Interviewer: The target is an archaeal SCP2 domain-containing protein: MKEATKMGEMGLKEIFEGMVKGFDAEEAKGWKTVIQYDITGEGGGKFYIEVKDQKCSLGEGVVENPKLTITISTEDWFAIVEGRLEGQEAFMTGKMKAEGDMNDLFRMASTFRTKGE

The starting nanobody, numbered sequentially like the target, is: QVQLQESGGGLVQAGGSLRLSCAASGTTFNIFFMGWYRQAPGKERELVAGIYINGKTRYADSVKSRFTISRDNAKNTVYLQMNSLKPEDTAVYYCAAKGAAIFAPPYWGQGTQVTVSS

Modelled complex:
């Protein structure tokens, strides 16, 4: 659909592809996880990121038994990506819900940063 | 580390134009989103215009059709062409750069003053 495709100027999949592109393999030593993202509301979707053997891959849909599930609205997700909302604030105020292994939540900050080699 | 340097602010009469520039520097970076925010006295900081690494843009409704954001990925520089300026555009304009990761903090410039007189 034309309007849905142009909504927000940037698609959800492109956001997740950008996040995977920022993966820092050196920071991911010994890390094995599957993180489910549930982006709710209009224009939302379900994606998961799998980390294993210092490699990162993106999947669409729902994965069974993820180590961590992130739930956030489409509006709040784009706010974080654009720097209008701090991720930590979103978590502390309940705009972003994280269920599962909290160590994976913090590991994401060091592994998916703008400094990628 | 990313460092942002703004330029191009100043005083201009209503109806005039200014072009803001923001150059990003650092040893390595994958800047996913760059944008211009503004803050007038007594008001909250607001996104004015942004541009993603793939060239897609977004604008605040108040500046749509008057402002144009563009990005030179080779120079890691973002530009904001501001036309038909109004006194309500008076603010400090801040450049920001953000990676895609949830907990990656935005990087901010020092700000450049734009003053639009009647």
């Amino acid at each position: 659909m034309k309007e849905a495709t142009k909504m927000g100027e940037m698609g959800l999949k492109e956001i997740f592809e950008g996040m995977v592109k920022g993966f820092d393999a050196e920071e991911a030593k010994g890390w094995k996880t599957v993180i489910q993202y549930d982006i709710t509301g209009e224009g939302g979707g379900k994606f998961y990121i799998e980390v294993k053997d210092q490699k990162c891959s993106l999947g669409e849909g729902v994965v069974e038994n993820p180590k961590l599930t992130i739930t956030i609205s489409t509006e709040d997700w784009f706010a974080i990506v654009e720097g209008r909302l701090e991720g930590q604030e979103a978590f502390m105020t309940g705009k972003m819900k994280a269920e599962g292994d909290m160590n994976d939540l913090f590991r994401m900050a060091s592994t998916f940063r703008t400094k990628g080699e | 580390q990313v460092q942002l340097q703004e330029s191009g602010g100043g005083l201009v009469q209503a109806g005039g134009s200014l072009r803001l520039s923001c150059a990003a520097s650092g040893t390595t970076f994958n800047i996913f989103f760059m944008g211009w925010y503004r803050q007038a006295p007594g008001k909250e900081r607001e996104l004015v215009a942004g541009i993603y690494i793939n060239g897609k843009t977004r604008y605040a409704d108040s500046v749509k059709s008057r402002f144009t954001i563009s990005r030179d990925n080779a120079k890691n520089t973002v530009y904001l062409q501001m036309n038909s300026l109004k006194p309500e555009d008076t603010a400090v304009y801040y450049c920001a750069a953000k990676g895609a990761a949830i907990f990656a903090p935005p990087y901010w410039g020092q700000g450049t003053q734009v003053t639009v007189s009647s």

Designer: All structures and binding effects here are model predictions, and experiments might show something different.

Interviewer: Round 1 makes the nanobody mutations F33I and F103K. F33 in CDR1 touches target E82, and F103 in CDR3 lies among target G87, Q88, M96, L105 and A109. What happens?

Designer: Predicted binding is greatly reduced, and no reliable complex emerges. Lysine would put a charge in a largely nonpolar patch, though either mutation could be responsible.

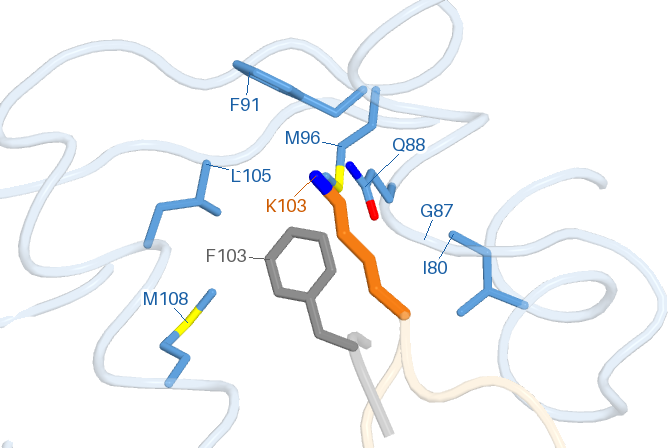
F103K is overlaid on the earlier pose near target Q88, M96 and L105, with the old side chain gray, the new orange and target residues blue. Here and below, any dashes link polar atoms that lie close in one sampled model; the description keeps to bonds found in a majority of the models.

Interviewer: Round 2 tries A104S and P106N in CDR3. A104 has no consistent partner, while P106 rests against target G83 and E86.

Designer: The pair ranks better and becomes the current lead. S104 grazes target A109 and F112, and N106 only brushes G83 and E86. Nanobody Y37 gains a hydrogen bond to the target's R84 backbone, and nanobody A101 trades target F112 for M108 and A109. The loop may settle more comfortably, but I can't separate the two contributions.

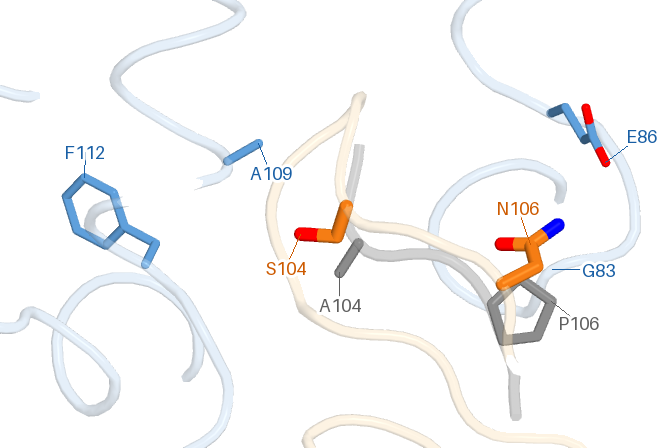
A104S and P106N are shown with target G83, E86, A109 and F112.

Interviewer: Round 3 adds F32I and F103Y to that lead. F32 in CDR1 contacts target I15 and G18, with a backbone hydrogen bond to T114. F103 touches target G87, Q88, M96, L105 and F106.

Designer: The calculation disfavors them, and the pose shifts. I32 contacts target I15 and V81 without that hydrogen bond, while Y103 gains F91 but leaves G87 and M96. Either the lost ring or the added hydroxyl might disturb the fit.

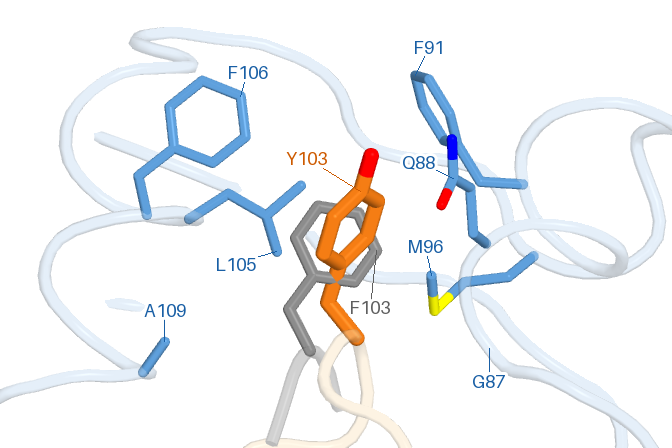
F103Y is shown with target Q88, F91, M96, L105 and F106.

Interviewer: Round 4 brings F29S and I102T. F29 in CDR1 touches target E117, and I102 in CDR3 nestles among target I70, W77, I80, G87 and M96.

Designer: This ranks much worse. S29 has no lasting contact, and T102 loses target I70 and G87. Smaller, polar threonine probably suits that hydrophobic pocket poorly, although F29S may also matter.

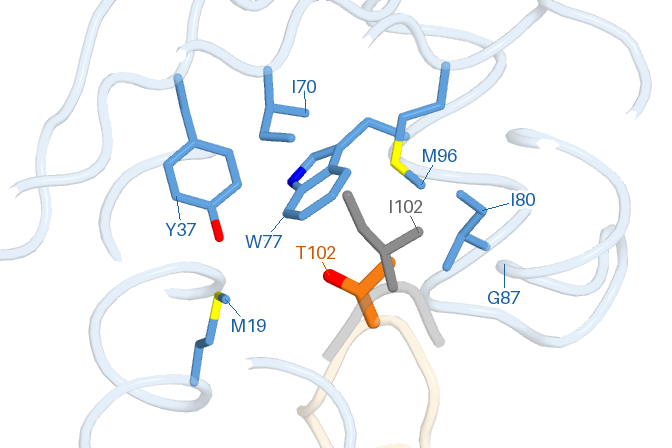
I102T is shown with target I70, W77, I80 and M96.

Interviewer: What about G99N in round 5? This CDR3 glycine just grazes target T114.

Designer: It is predicted to impair binding severely. N99 lies against T114, while nanobody A101 loses target M108. The contacts explain little, but the loop may need glycine's flexibility or small size.

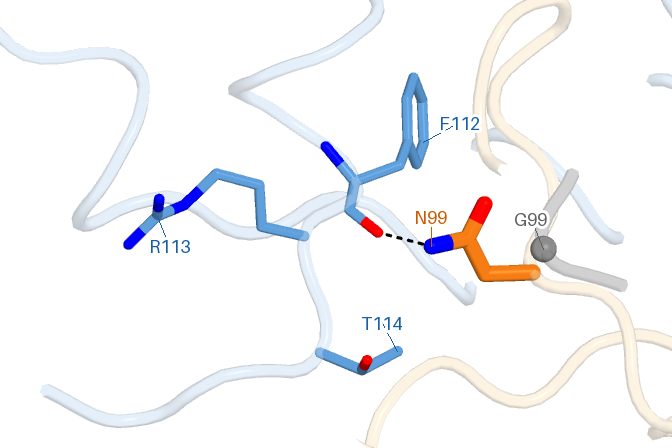
G99N is shown with target F112, R113 and T114.

Interviewer: Round 6 tests T28L in CDR1, where threonine sits against target T114 and K115.

Designer: Predicted binding drops sharply. Leucine only skims T114, K115 and G116, and nanobody Y37 loses its hydrogen bond to target R84. This polar stretch may prefer a small polar neighbor.

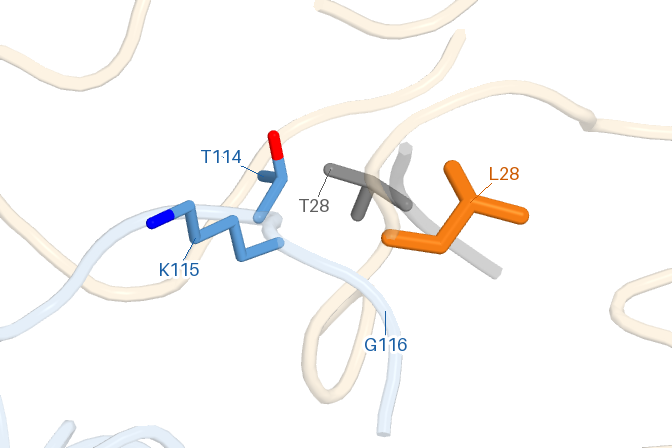
T28L is shown with target T114, K115 and G116.

Interviewer: Round 7 makes N106S. The asparagine lightly touches target G83 and E86.

Designer: It ranks worse. Serine forms a hydrogen bond to E86, but the nanobody's framework loses two links to target R84: Y37's hydrogen bond and L47's packing. The new bond apparently doesn't compensate for changes elsewhere.

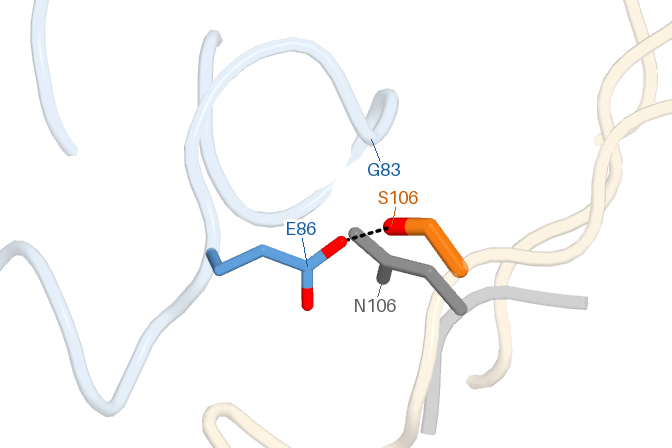
N106S is shown with target G83 and E86.

Interviewer: Round 8 pairs I31L in CDR1 with T57L in CDR2. I31 leans on target T114, and T57 brushes target G8.

Designer: The calculation strongly disfavors the pair. L31 makes only glancing contact with T114, as L57 does with E9, and CDR3 loses contacts with target M19, M108 and F106. The leucines seem to add little packing, though neither can be blamed individually.

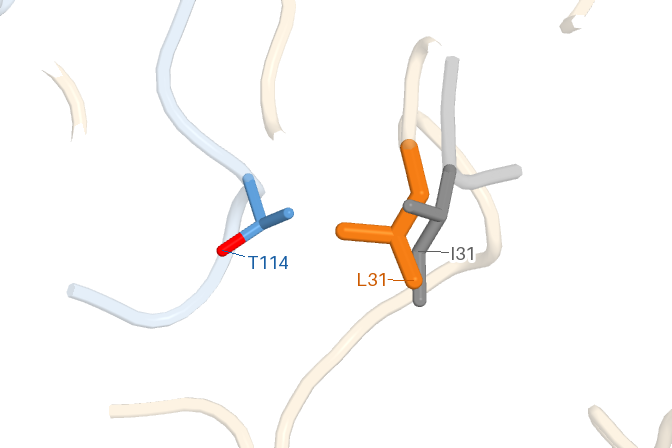
I31L is shown with target T114.

Interviewer: In round 9, CDR3 gets K98H and S104Y. K98 contacts target V81, and S104 skims target A109 and F112.

Designer: Predicted binding is much reduced. H98 touches target G83, and Y104 contacts R113 and T114, hydrogen-bonding to the latter. However, nanobody I102 loses target I80, and A101 loses target A109. Either new ring might push the loop out of place.

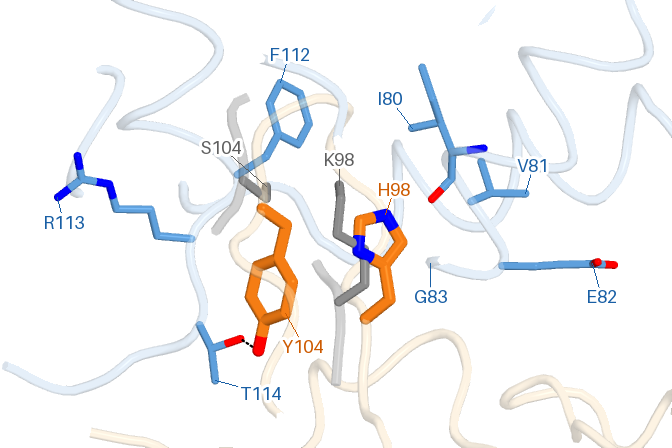
K98H and S104Y are shown with target V81, G83, R113 and T114.

Interviewer: Round 10 tries F32M alone, replacing the residue that meets target I15, G18 and T114.

Designer: That ranks far worse. Methionine contacts V81 and gives up those partners. A flexible chain seems a poor substitute for a broad, rigid ring against this helical surface.

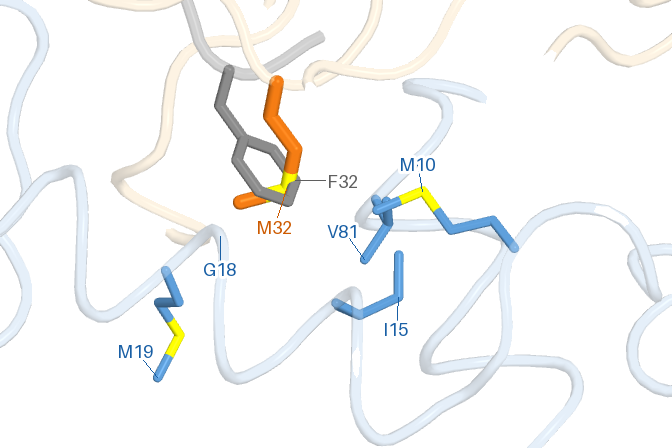
F32M is shown with target I15, G18 and V81.

Interviewer: Round 11 combines N30Y and F33N in CDR1. N30 brushes target T114, K115 and G116, while F33 rests on target E82.

Designer: They are predicted to impair binding greatly, leaving no trustworthy pose. Both variants lacking F33 behave this way, which suggests its ring matters, but each carries another mutation.

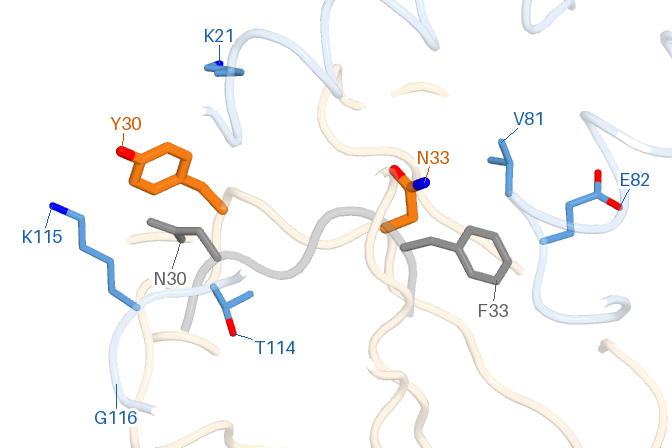
N30Y and F33N are shown with target E82, T114, K115 and G116.

Interviewer: Round 12 takes N30W with A100V. N30 has those same light contacts, and A100 in CDR3 touches target M19.

Designer: The combination is disfavored. W30 reaches target G18, K21 and G22, and V100 touches G18 and M19. Meanwhile, CDR3 loses target F106, M108 and A109, so the extra bulk may gain contacts on one helix at another's expense.

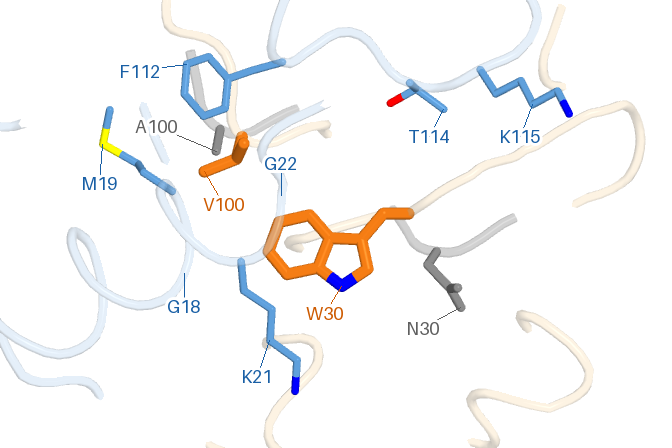
N30W and A100V are shown with target G18, M19, K21 and G22.

Interviewer: Round 13 tests T28V and N30M. Both original residues lie beside target T114 and K115.

Designer: Predicted binding falls steeply. V28 contacts target E117 and M30 contacts K21, while nanobody A101 loses target M108 and A109. Removing polar groups here may be costly, as with T28L, but the two effects are entangled.

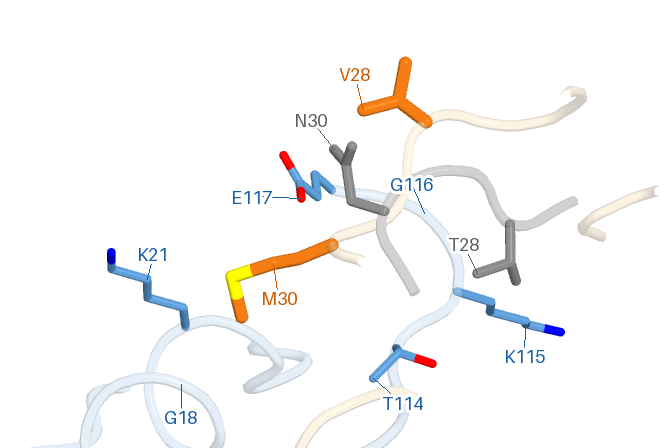
T28V and N30M are shown with target K21, T114, K115 and E117.

Interviewer: Round 14 makes I102L, in the pocket of target I70, W77, I80, G87 and M96.

Designer: It ranks worse. Leucine keeps W77, I80 and M96 but loses I70 and G87, just as threonine does. Since leucine matches isoleucine in size and is also hydrophobic, shape probably matters here.

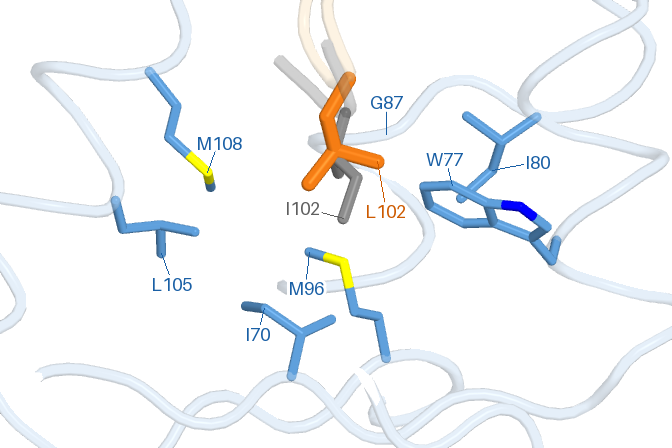
I102L is shown with target I70, W77, I80, G87 and M96.

Interviewer: Round 15 pairs R58L with N106D. R58 in CDR2 forms a salt bridge with target E82 but sits near the positive R84. N106 grazes target G83 and E86.

Designer: Predicted binding is essentially unchanged, so the current lead stays. L58 still touches E82, shedding both the salt bridge and the repulsion, while D106 puts a negative charge near E86. Nanobody F32 gains contacts as the framework loses some, so the effects may cancel.

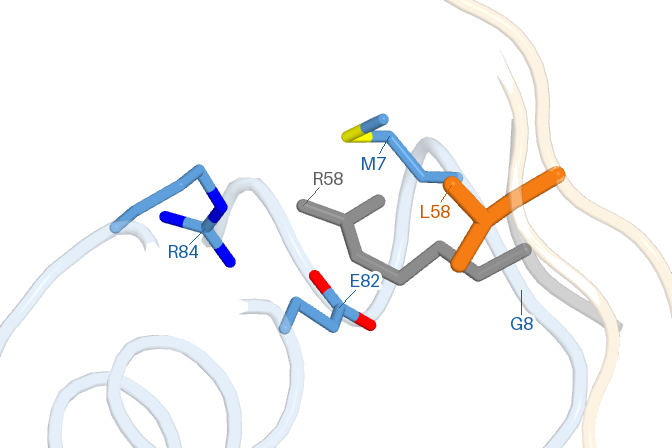
R58L is shown with target E82 and R84.

Interviewer: Round 16 tries I31T and F32Y. I31 touches target T114, and F32 meets target I15, G18 and T114.

Designer: They rank about level with the current lead and aren't kept. T31 still contacts T114. Y32 hydrogen-bonds to the target's I15 backbone and lies against G18, M19 and V81, but nanobody Y37 loses target R84. Retaining an aromatic ring may help preserve the fit.

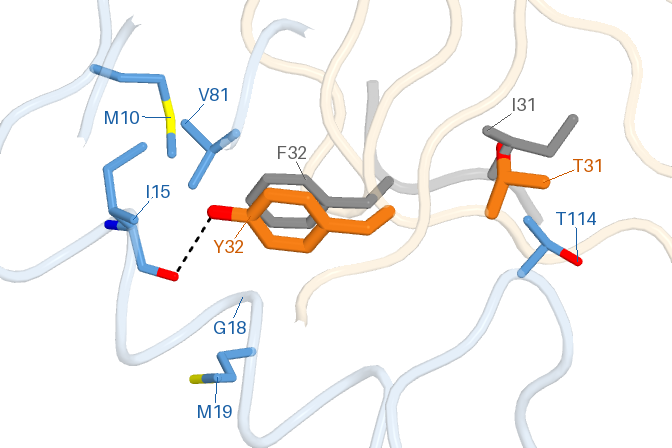
I31T and F32Y are shown with target I15, M19, V81 and T114.

Interviewer: Round 17 makes F32W alone, again starting from the contacts with target I15, G18 and T114.

Designer: Predicted binding is improved, and this becomes the current lead. W32 hydrogen-bonds to the target's I15 backbone and fits against I15, M19, W77 and V81. Its larger ring probably fills the space between the helices while supplying a hydrogen-bond donor. That seems to outweigh losses such as nanobody K56's salt bridge to target E14.

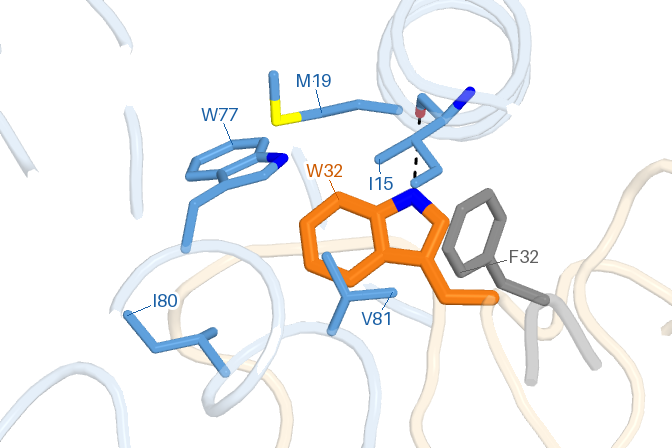
F32W is shown with target I15, M19, W77 and V81, with the old binder overlaid on the new pose.

Interviewer: Round 18 applies Y52K to that lead. Y52 in CDR2 contacts target M10, F78, V81 and E82, and hydrogen-bonds to E82.

Designer: It is strongly disfavored, with no dependable pose. Lysine could in principle pair with E82, but probably can't replace the ring's packing against those nonpolar neighbors.

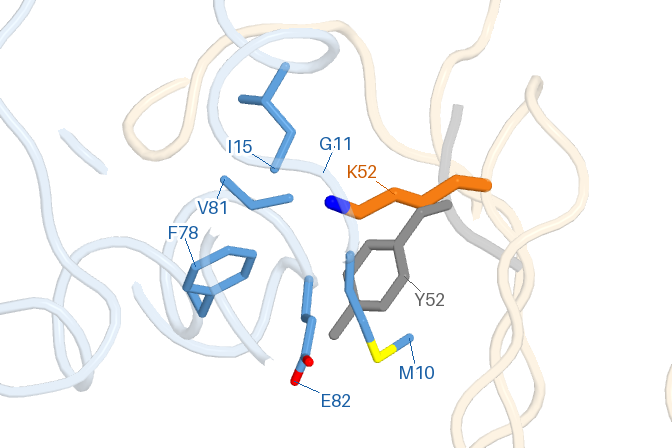
Y52K is overlaid on the earlier pose near target M10, F78, V81 and E82.

Interviewer: Which design comes out best overall?

Designer: The round 17 lead, carrying F32W, A104S and P106N. It ranks far better than the start and has a confidently predicted interface: QVQLQESGGGLVQAGGSLRLSCAASGTTFNIWFMGWYRQAPGKERELVAGIYINGKTRYADSVKSRFTISRDNAKNTVYLQMNSLKPEDTAVYYCAAKGAAIFSPNYWGQGTQVTVSS

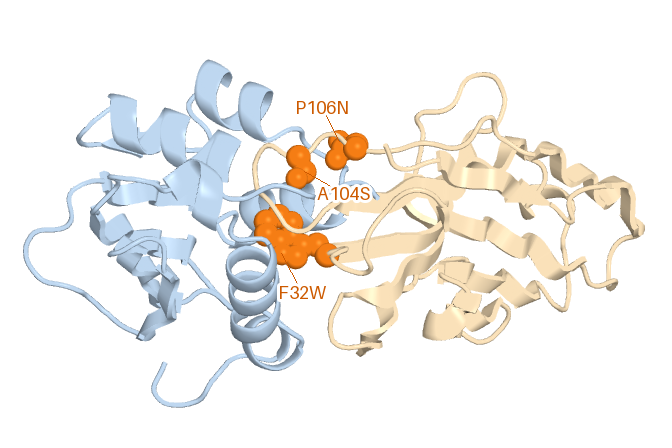
The whole final complex has the target in pale blue, the binder in pale orange and the changed side chains as orange spheres.

Interviewer: What does this target want from a binder?

Designer: The predictions favor well-shaped hydrophobic side chains at the center. Nanobody position 32 prefers tryptophan against target I15, M19, W77 and V81. Position 102 prefers isoleucine beside target W77 and M96, and F103 covers target Q88, M96, L105 and A109, though it is never mutated alone.

Around target E82, the modelled interface uses nanobody Y52, F33 and Y37, with R58's salt bridge possibly dispensable. Small or polar residues suit the edges: nanobody T28, G99, S104 and N106. In the best design, S104 hydrogen-bonds to target T114, and N106 to the target's G83 backbone.

The calculations argue against lysine in place of the interface rings, nonaromatic residues at position 32, and extra bulk at 28, 30 or 99, although the evidence at 30 comes only from paired mutations. A new contact or hydrogen bond alone is no assurance of better predicted binding.